Engineer: The target is a CAP domain-containing protein from Actinomycetes: MVCLINAERARHGLAPLTYNQNLTNAAFQHTDQAVRLKWWGPGKDSHTNPQTGSTPQSRIKAAGYCPNPRSWKVSEITYTGWGGSGTPRAAVNWWVNVSTWGHRQIVLDPSLKEIGRWALGGAADPAGANASGAGTYVVTFGSCQPA

The starting design is a 94-residue minibinder: MSSSEIDEEIEKELYKVFRKLLEEQEKIFDELSSKGLIDEIELALKATLDDGSIIEMMGEISKDPPPSNAAIIVGKGNAEKVVAIDIEVEYIKK

The predicted pose of the binder on its target:
């Protein structure tokens, strides 16, 4: 996942993102909940947990990323798919080449410095609950100017 | 009490607004796509906060997509209120 994203950034002359454990822990918590609760789907908000109310910012802060910043930037992208669309490669291809809004902008954002990620078997959409080859992916991004 | 806590509360309220917008756009999508007029709707909500911070939320509605929304959150930690909201919707025929 990180290698695929950094390879795409390199093709655009961008610096690689540095792995961050706190961003990864936030991605893990959201991915795990998404596969358990299965609230994703067309027209659904994949970034807000309907049980806890957590958001990308609240999860990243709770994981300890960039405490007491002078300034900061965080982003989150999500994907769930199954069959031939359940792979990390399918997720990265969708973010970069198929979805022309938002996802590509985040992946190729030169101001982001750090990356976290989690991949889990299973779908976050109830339509894929019993499908083979299901995967769910959350990628978190950050840049931190400490106080 | 901290400015970062205010930023989180602002973000939660903006996501409520964004979710309502997505729900209304899904109804429009069902109608227009059933008539063959569109294949996709793209929605963005961009909030500018009083400290210069940006909170941007983006979503996509199409037939059989992986469900995914992107979020761009830029914080400076001193925001108390939203000063502008820009909403952009694109209806796309491929």
């Amino acid at each position: 996942m990180v290698c695929l994203i950094n390879a795409e950034r390199a093709r655009h002359g961008l610096a690689p993102l540095t792995y961050n454990q706190n961003l990864t822990n936030a991605a893990f918590q959201h991915t795990d909940q998404a596969v358990r609760l299965k609230w994703w789907g067309p027209g659904k908000d994949s970034h807000t947990n309907p049980q806890t109310g957590s958001t990308p910012q609240s999860r990243i802060k709770a994981a300890g990323y960039c405490p007491n910043p002078r300034s900061w930037k965080v982003s989150e992208i999500t994907y769930t798919g199954w069959g031939g669309s359940g792979t990390p490669r399918a997720a990265v291809n969708w973010w970069v080449n198929v979805s022309t809004w938002g996802h590509r902008q985040i992946v190729l954002d030169p101001s982001l410095k750090e990356i976290g990620r989690w991949a889990l078997g299973g779908a976050a959409d109830p339509a894929g609950a019993n499908a083979s080859g299901a995967g769910t992916y959350v990628v978190t991004f950050g840049s931190c100017q400490p106080a | 009490m901290s400015s970062s806590e205010i930023d989180e509360e602002i973000e939660k309220e903006l996501y409520k607004v964004f979710r309502k917008l997505l729900e209304e756009q899904e109804k429009i999508f069902d109608e227009l796509s059933s008539k063959g007029l569109i294949d996709e709707i793209e929605l963005a909500l961009k909030a500018t906060l009083d400290d210069g911070s940006i909170i941007e939320m983006m979503g996509e509605i199409s037939k059989d997509p992986p469900p995914s929304n992107a979020a761009i959150i830029v914080g400076k930690g001193n925001a108390e209120k939203v000063v502008a909201i820009d909403i952009e919707v694109e209806y796309i025929k491929k």

What does the site look like?

Analyst: The binder's third strand pairs with a target strand at Trp72, Val74 and Glu76. Its first helix lies against target Asp45, His47 and Thr55 through Ser58, while its other strands meet the region around target Trp101. All structures and binding effects here are computed rather than measured.

Engineer: With that design as the baseline, does the Y15K mutant lose predicted affinity?

Analyst: Yes, predicted affinity is lost. Binder Tyr15, in the first helix, rests against target Asp45, His47, Thr55 and Pro56. With lysine, no reliable bound arrangement emerges, perhaps because a flexible, charged chain cannot replace the broad ring.

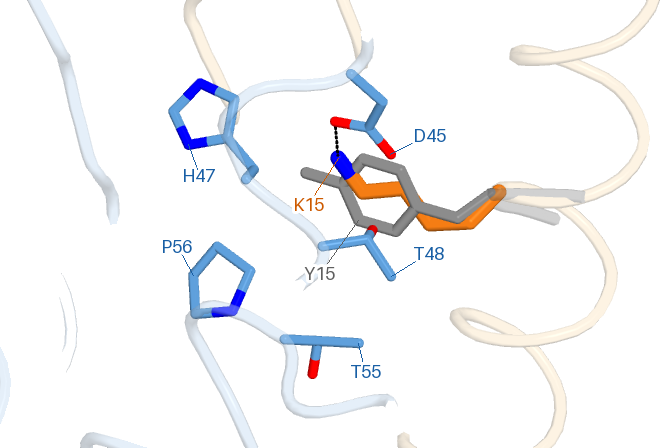
Y15K, with the old side chain gray, the new one orange, and target Asp45, His47, Thr55 and Pro56 blue. Each close-up shows one of several predicted models, with close polar atoms joined by dashes; the discussion ignores those that don't recur across predictions.

Engineer: Is E42R/L43V/P67V bad news for modelled binding?

Analyst: No, good news: modelled binding rises sharply, and this becomes the baseline. In the binder's first strand, Arg42 keeps glutamate's contact with target Trp101 but loses its hydrogen bond to Thr100. Binder Val43, like leucine, only grazes that tryptophan. In the third strand, proline touches target Trp40, Gly41, Thr80 and Asp125, whereas valine keeps only Thr80. These contacts don't explain the gain, and no substitution can take sole credit.

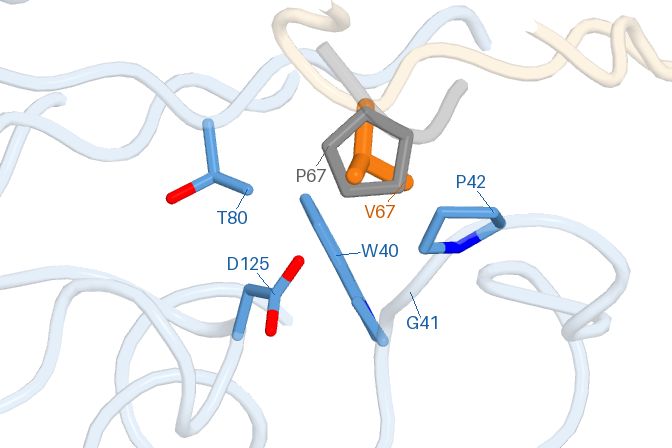
P67V beside target Trp40, Gly41, Thr80 and Asp125.

Engineer: Describe the change in predicted affinity from I6V.

Analyst: Predicted affinity holds steady, and the baseline stays. Binder Ile6, early in the helix, hydrogen-bonds through its backbone to target Gln57. The smaller valine has no lasting contact, so that bond seems dispensable.

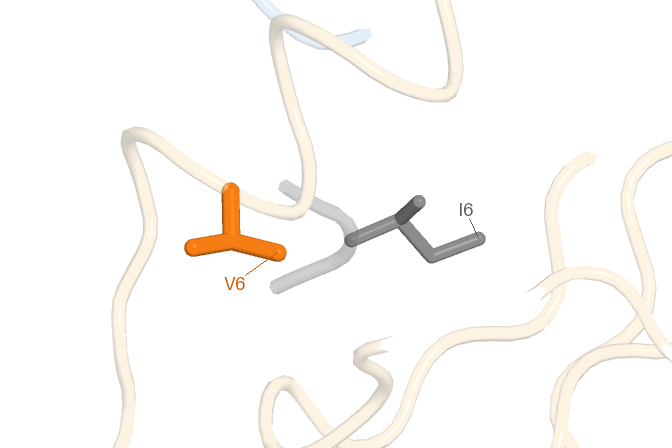
I6V, with the old binder laid onto the new pose and no target residue close enough to draw.

Engineer: Is A44I/S68N/A71R predicted to strengthen or weaken binding?

Analyst: It is predicted to weaken it greatly. In the baseline, first-strand Ala44 touches target Trp101. On the binder's third strand, Ser68 skims target Thr78, Tyr79 and His103, and the Ala71 backbone bonds to target His47. The mutant cannot be placed with confidence. Every substitution enlarges a small residue, so crowding is plausible, but the culprit is unknown.

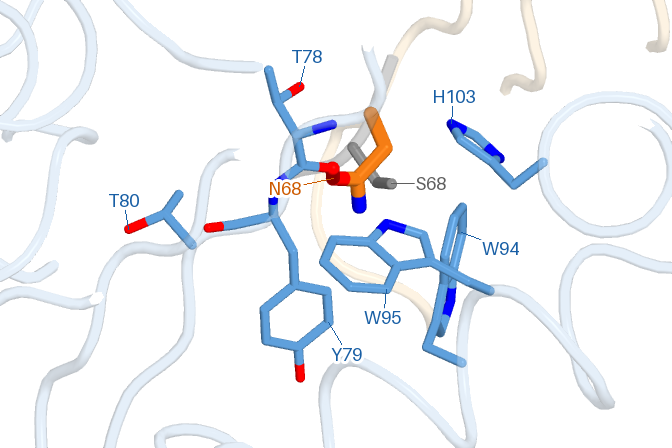
S68N beside target Thr78, Tyr79, Trp95 and His103.

Engineer: In what direction, if any, would E11H/A71H/E90M move computed binding?

Analyst: Computed binding moves downward. On the helix, His11 keeps glutamate's hydrogen bond to target Gln57 but loses Thr55. Binder His71 trades a backbone bond to target His47 for one to Glu76, and lies against His47 and Pro56. Fourth-strand Met90 meets target Trp101, which glutamate hardly reaches. Binder Arg19 also loses its salt bridge to target Asp45, so the added packing may not repay the lost polar contacts.

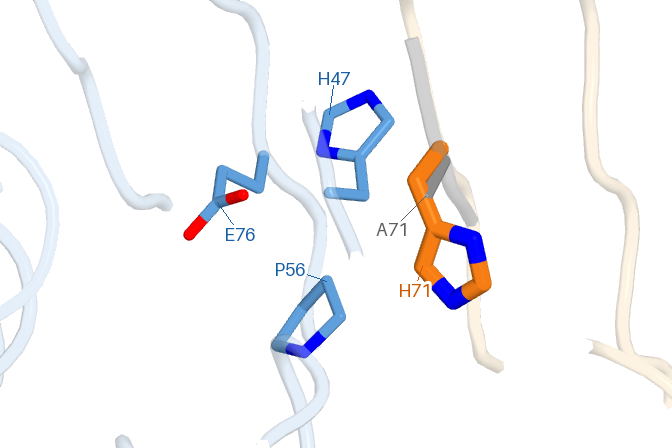
A71H beside target His47, Pro56 and Glu76.

Engineer: Does the Y15T mutant lose predicted affinity?

Analyst: Yes, predicted affinity drops. Threonine touches only target Thr48, giving up tyrosine's contacts with Asp45, His47, Thr55 and Pro56. It has a hydroxyl too, but is probably too short to cover this patch.

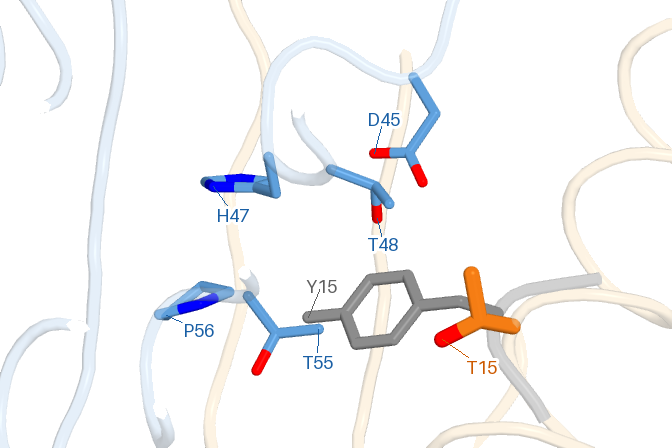
Y15T beside target Asp45, His47, Thr48, Thr55 and Pro56.

Engineer: Real talk, is M58Y bad news for modelled binding?

Analyst: No, modelled binding rises by a large margin, making this the baseline. Second-strand Met58 touches only target Gly102. Tyrosine keeps that contact, reaches Trp101 and hydrogen-bonds to Gln105, suggesting that a ring with a polar tip suits this spot. The backbones of binder Val43 and Gly59 also gain bonds to target Trp101, and binder Arg42 bonds to the backbone of target Ser99.

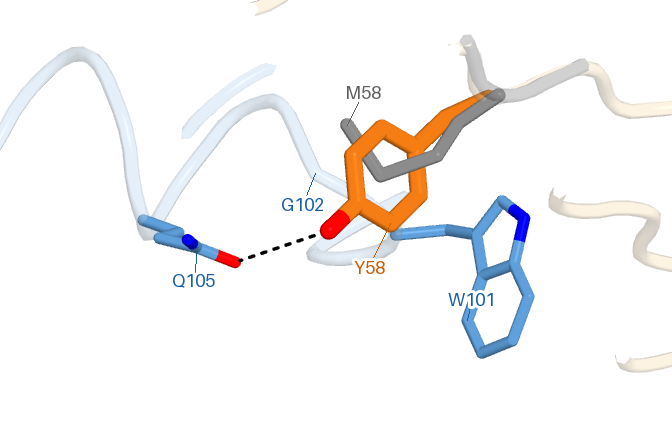
M58Y beside target Trp101, Gly102 and Gln105.

Engineer: How does predicted affinity change with R42S?

Analyst: Predicted affinity falls. Serine still touches target Trp101, but arginine's bond to Ser99 disappears, as do the bonds from binder Val43 and Gly59 to that tryptophan. Arginine's reach may help hold this whole region together.

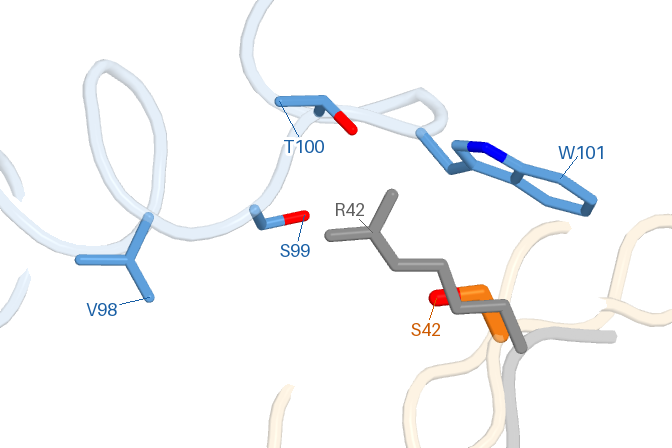
R42S beside target Ser99, Thr100 and Trp101.

Engineer: Is I61H predicted to strengthen or weaken binding?

Analyst: Predicted to weaken it. Second-strand Ile61 sits against target Gly43, while histidine shifts to Pro42. The binder's helix gains contacts with target Pro69 and Trp72, but binder Arg42 and Gly59 lose their bonds to target Ser99 and Trp101. The more polar ring may seat the sheet less well.

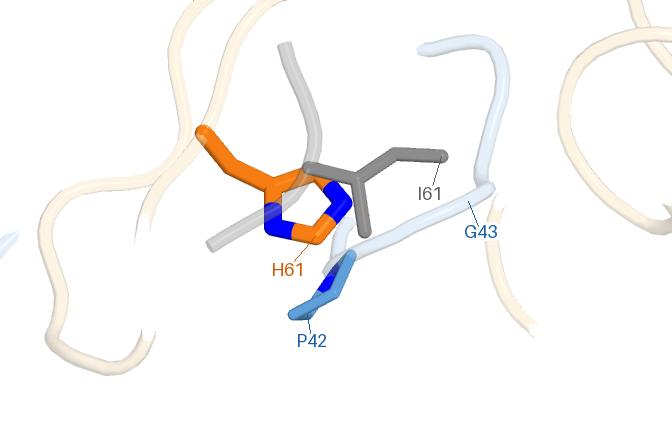
I61H beside target Pro42 and Gly43.

Engineer: Which way, if any, would E11A/R42K/V67P move computed binding?

Analyst: Steeply downward, by prediction. Binder Ala11 lacks glutamate's hydrogen bonds to target Thr55 and Gln57, and binder Lys42 keeps target Trp101 but loses Ser99. In this baseline, binder Val67 pairs backbone to backbone with target Thr80. Proline touches more residues but lacks that bond, consistent with its missing amide hydrogen. Any of these losses could contribute.

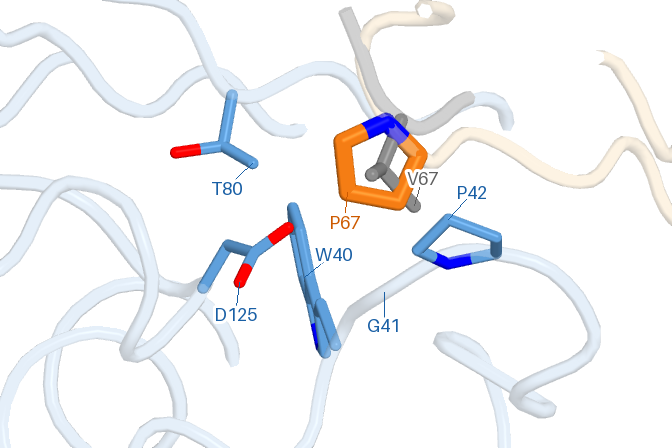
V67P beside target Trp40, Gly41, Thr80 and Asp125.

Engineer: Does Y15F/E26D/E60H lose predicted affinity?

Analyst: No, predicted affinity is preserved, and the baseline stays. Binder Phe15 retains target His47, Thr55 and Pro56, though not Asp45 or Thr48. Further along the helix, Asp26 rests on target Gly43, which glutamate only brushes. Second-strand His60 exchanges target Ser99 and Trp101 for Trp94. The ring at binder position 15 seems to matter more than its hydroxyl, although the other substitutions could mask a cost.

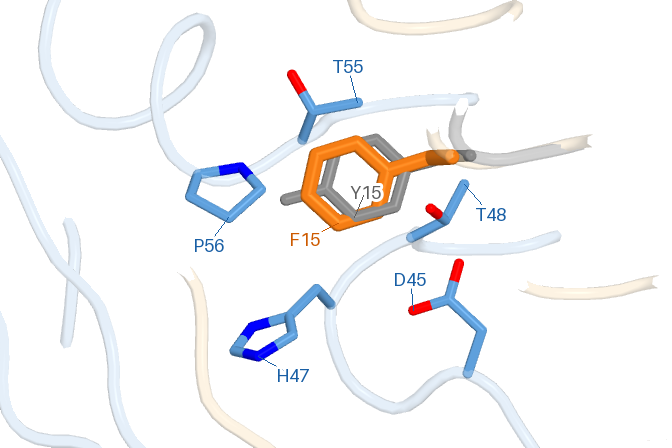
Y15F beside target Asp45, His47, Thr48, Thr55 and Pro56.

Engineer: Is S68F bad news for modelled binding?

Analyst: Yes, modelled binding suffers. Binder Ser68 now hydrogen-bonds to target Trp95, His103 and the Thr78 backbone, nestling against Tyr79 and Trp94. Phenylalanine touches only target Ser46. This polar niche apparently suits a small hydroxyl side chain better than a bulky ring.

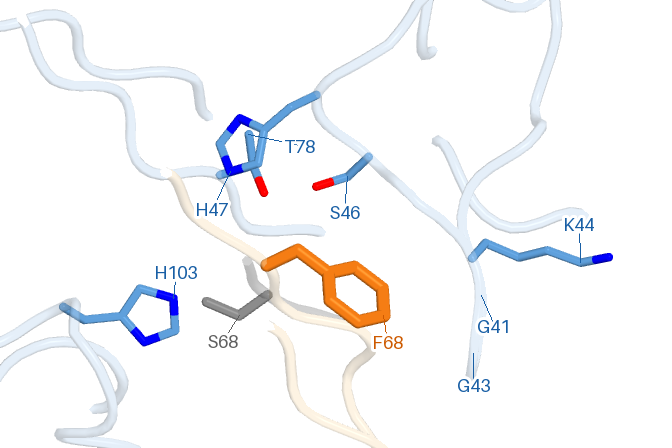
S68F beside target Ser46, His47, Thr78 and His103.

Engineer: Describe what D7I does to predicted affinity.

Analyst: Predicted affinity rises, and D7I joins the baseline. On the helix, Asp7 has no stable target contact, whereas isoleucine leans on target Trp72, plausibly giving that ring a hydrophobic partner. Binder Ser4 gains hydrogen bonds to target Gln57 as binder Glu11 loses its own, and binder Glu8 forms a salt bridge with target Lys61.

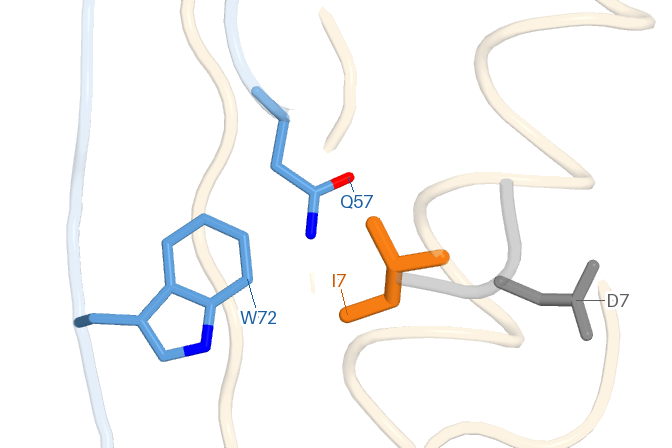
D7I beside target Gln57 and Trp72.

Engineer: Is G77E predicted to strengthen or weaken binding?

Analyst: Neither; predicted binding stays about the same, so the baseline is unchanged. Gly77, in a binder loop, scarcely meets target Arg70. Glutamate lies against it and forms a salt bridge, but the cost of shedding water may cancel the benefit.

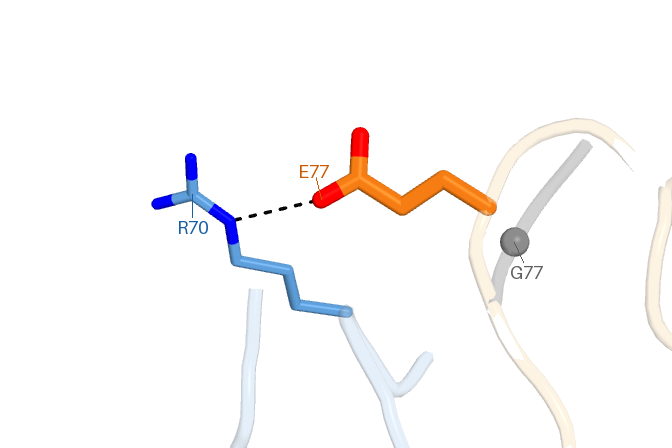
G77E beside target Arg70.

Engineer: In what direction, if any, would I72Y move computed binding?

Analyst: Computed binding stays put, as does the baseline. Third-strand Ile72 touches target Ile106. Tyrosine keeps that contact and adds target Leu112 and a hydrogen bond to Asp109. However, binder Tyr58 loses its bond to target Gln105, so gains and losses may balance.

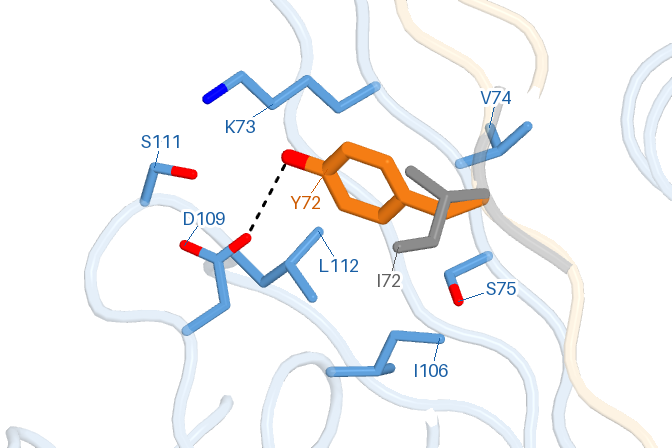
I72Y beside target Ile106, Asp109 and Leu112.

Engineer: Does the S4F mutant lose predicted affinity?

Analyst: No, predicted affinity is preserved, and the baseline keeps serine. Near the start of the helix, phenylalanine replaces hydrogen bonds to target Gln57 with packing along target Pro69 through Trp72. Binder Ile7 and Ile73 lose contact with that tryptophan, so the ring may simply displace existing packing.

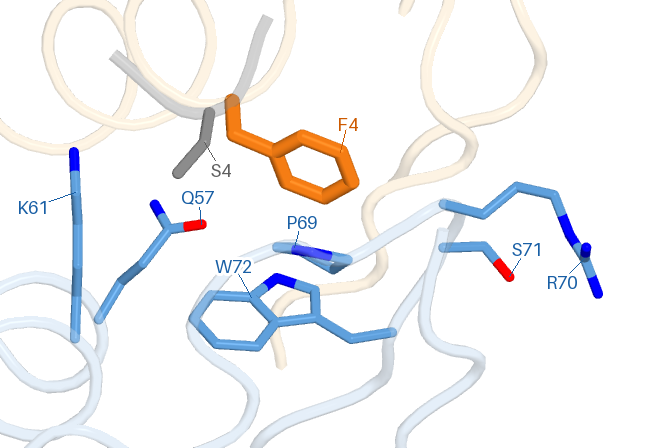
S4F beside target Gln57, Pro69, Arg70, Ser71 and Trp72.

Engineer: Which design ranks best overall?

Analyst: The one carrying D7I/E42R/L43V/M58Y/P67V. Its predicted binding is far better than the start's, and its interface is confidently modelled. Its sequence is: MSSSEIIEEIEKELYKVFRKLLEEQEKIFDELSSKGLIDEIRVALKATLDDGSIIEMYGEISKDPPVSNAAIIVGKGNAEKVVAIDIEVEYIKK

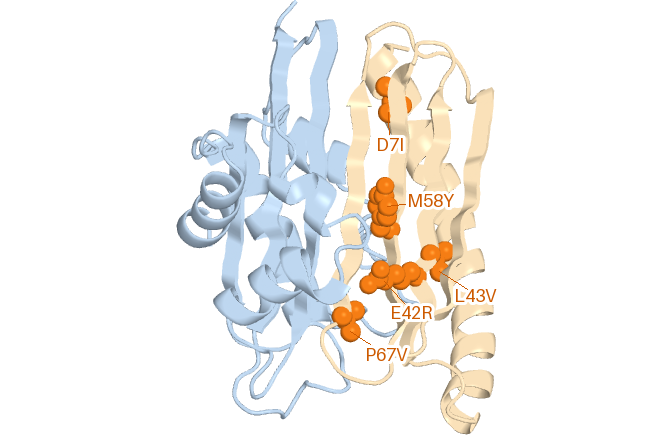
The whole final complex, with the target pale blue, the binder pale orange and side chains that differ from the start as orange spheres.

Engineer: What does this target want from a binder?

Analyst: The predictions favor a binder strand, positions 67 to 75, that pairs its backbone with target Trp72 through Thr80 and carries a small hydrogen-bonding side chain at 68. Valine at 67 fits that pairing, though its effect is never isolated. Around target Trp101, they favor the binder's long Arg42 and aromatic Tyr58, with aliphatic Ile61 against target Gly43. On the helix, they favor an aromatic ring at 15 over target His47 and Pro56, a hydrophobic residue at 7 against target Trp72 and, less certainly, glutamate at 11.

They disfavor lysine or threonine at binder position 15, serine at 42, histidine at 61 and bulk at 68. Enlarging binder Ala44 or Ala71 is suspect, but only from combined substitutions. Extra contacts from binder positions 4, 72 and 77 bring no clear predicted gain.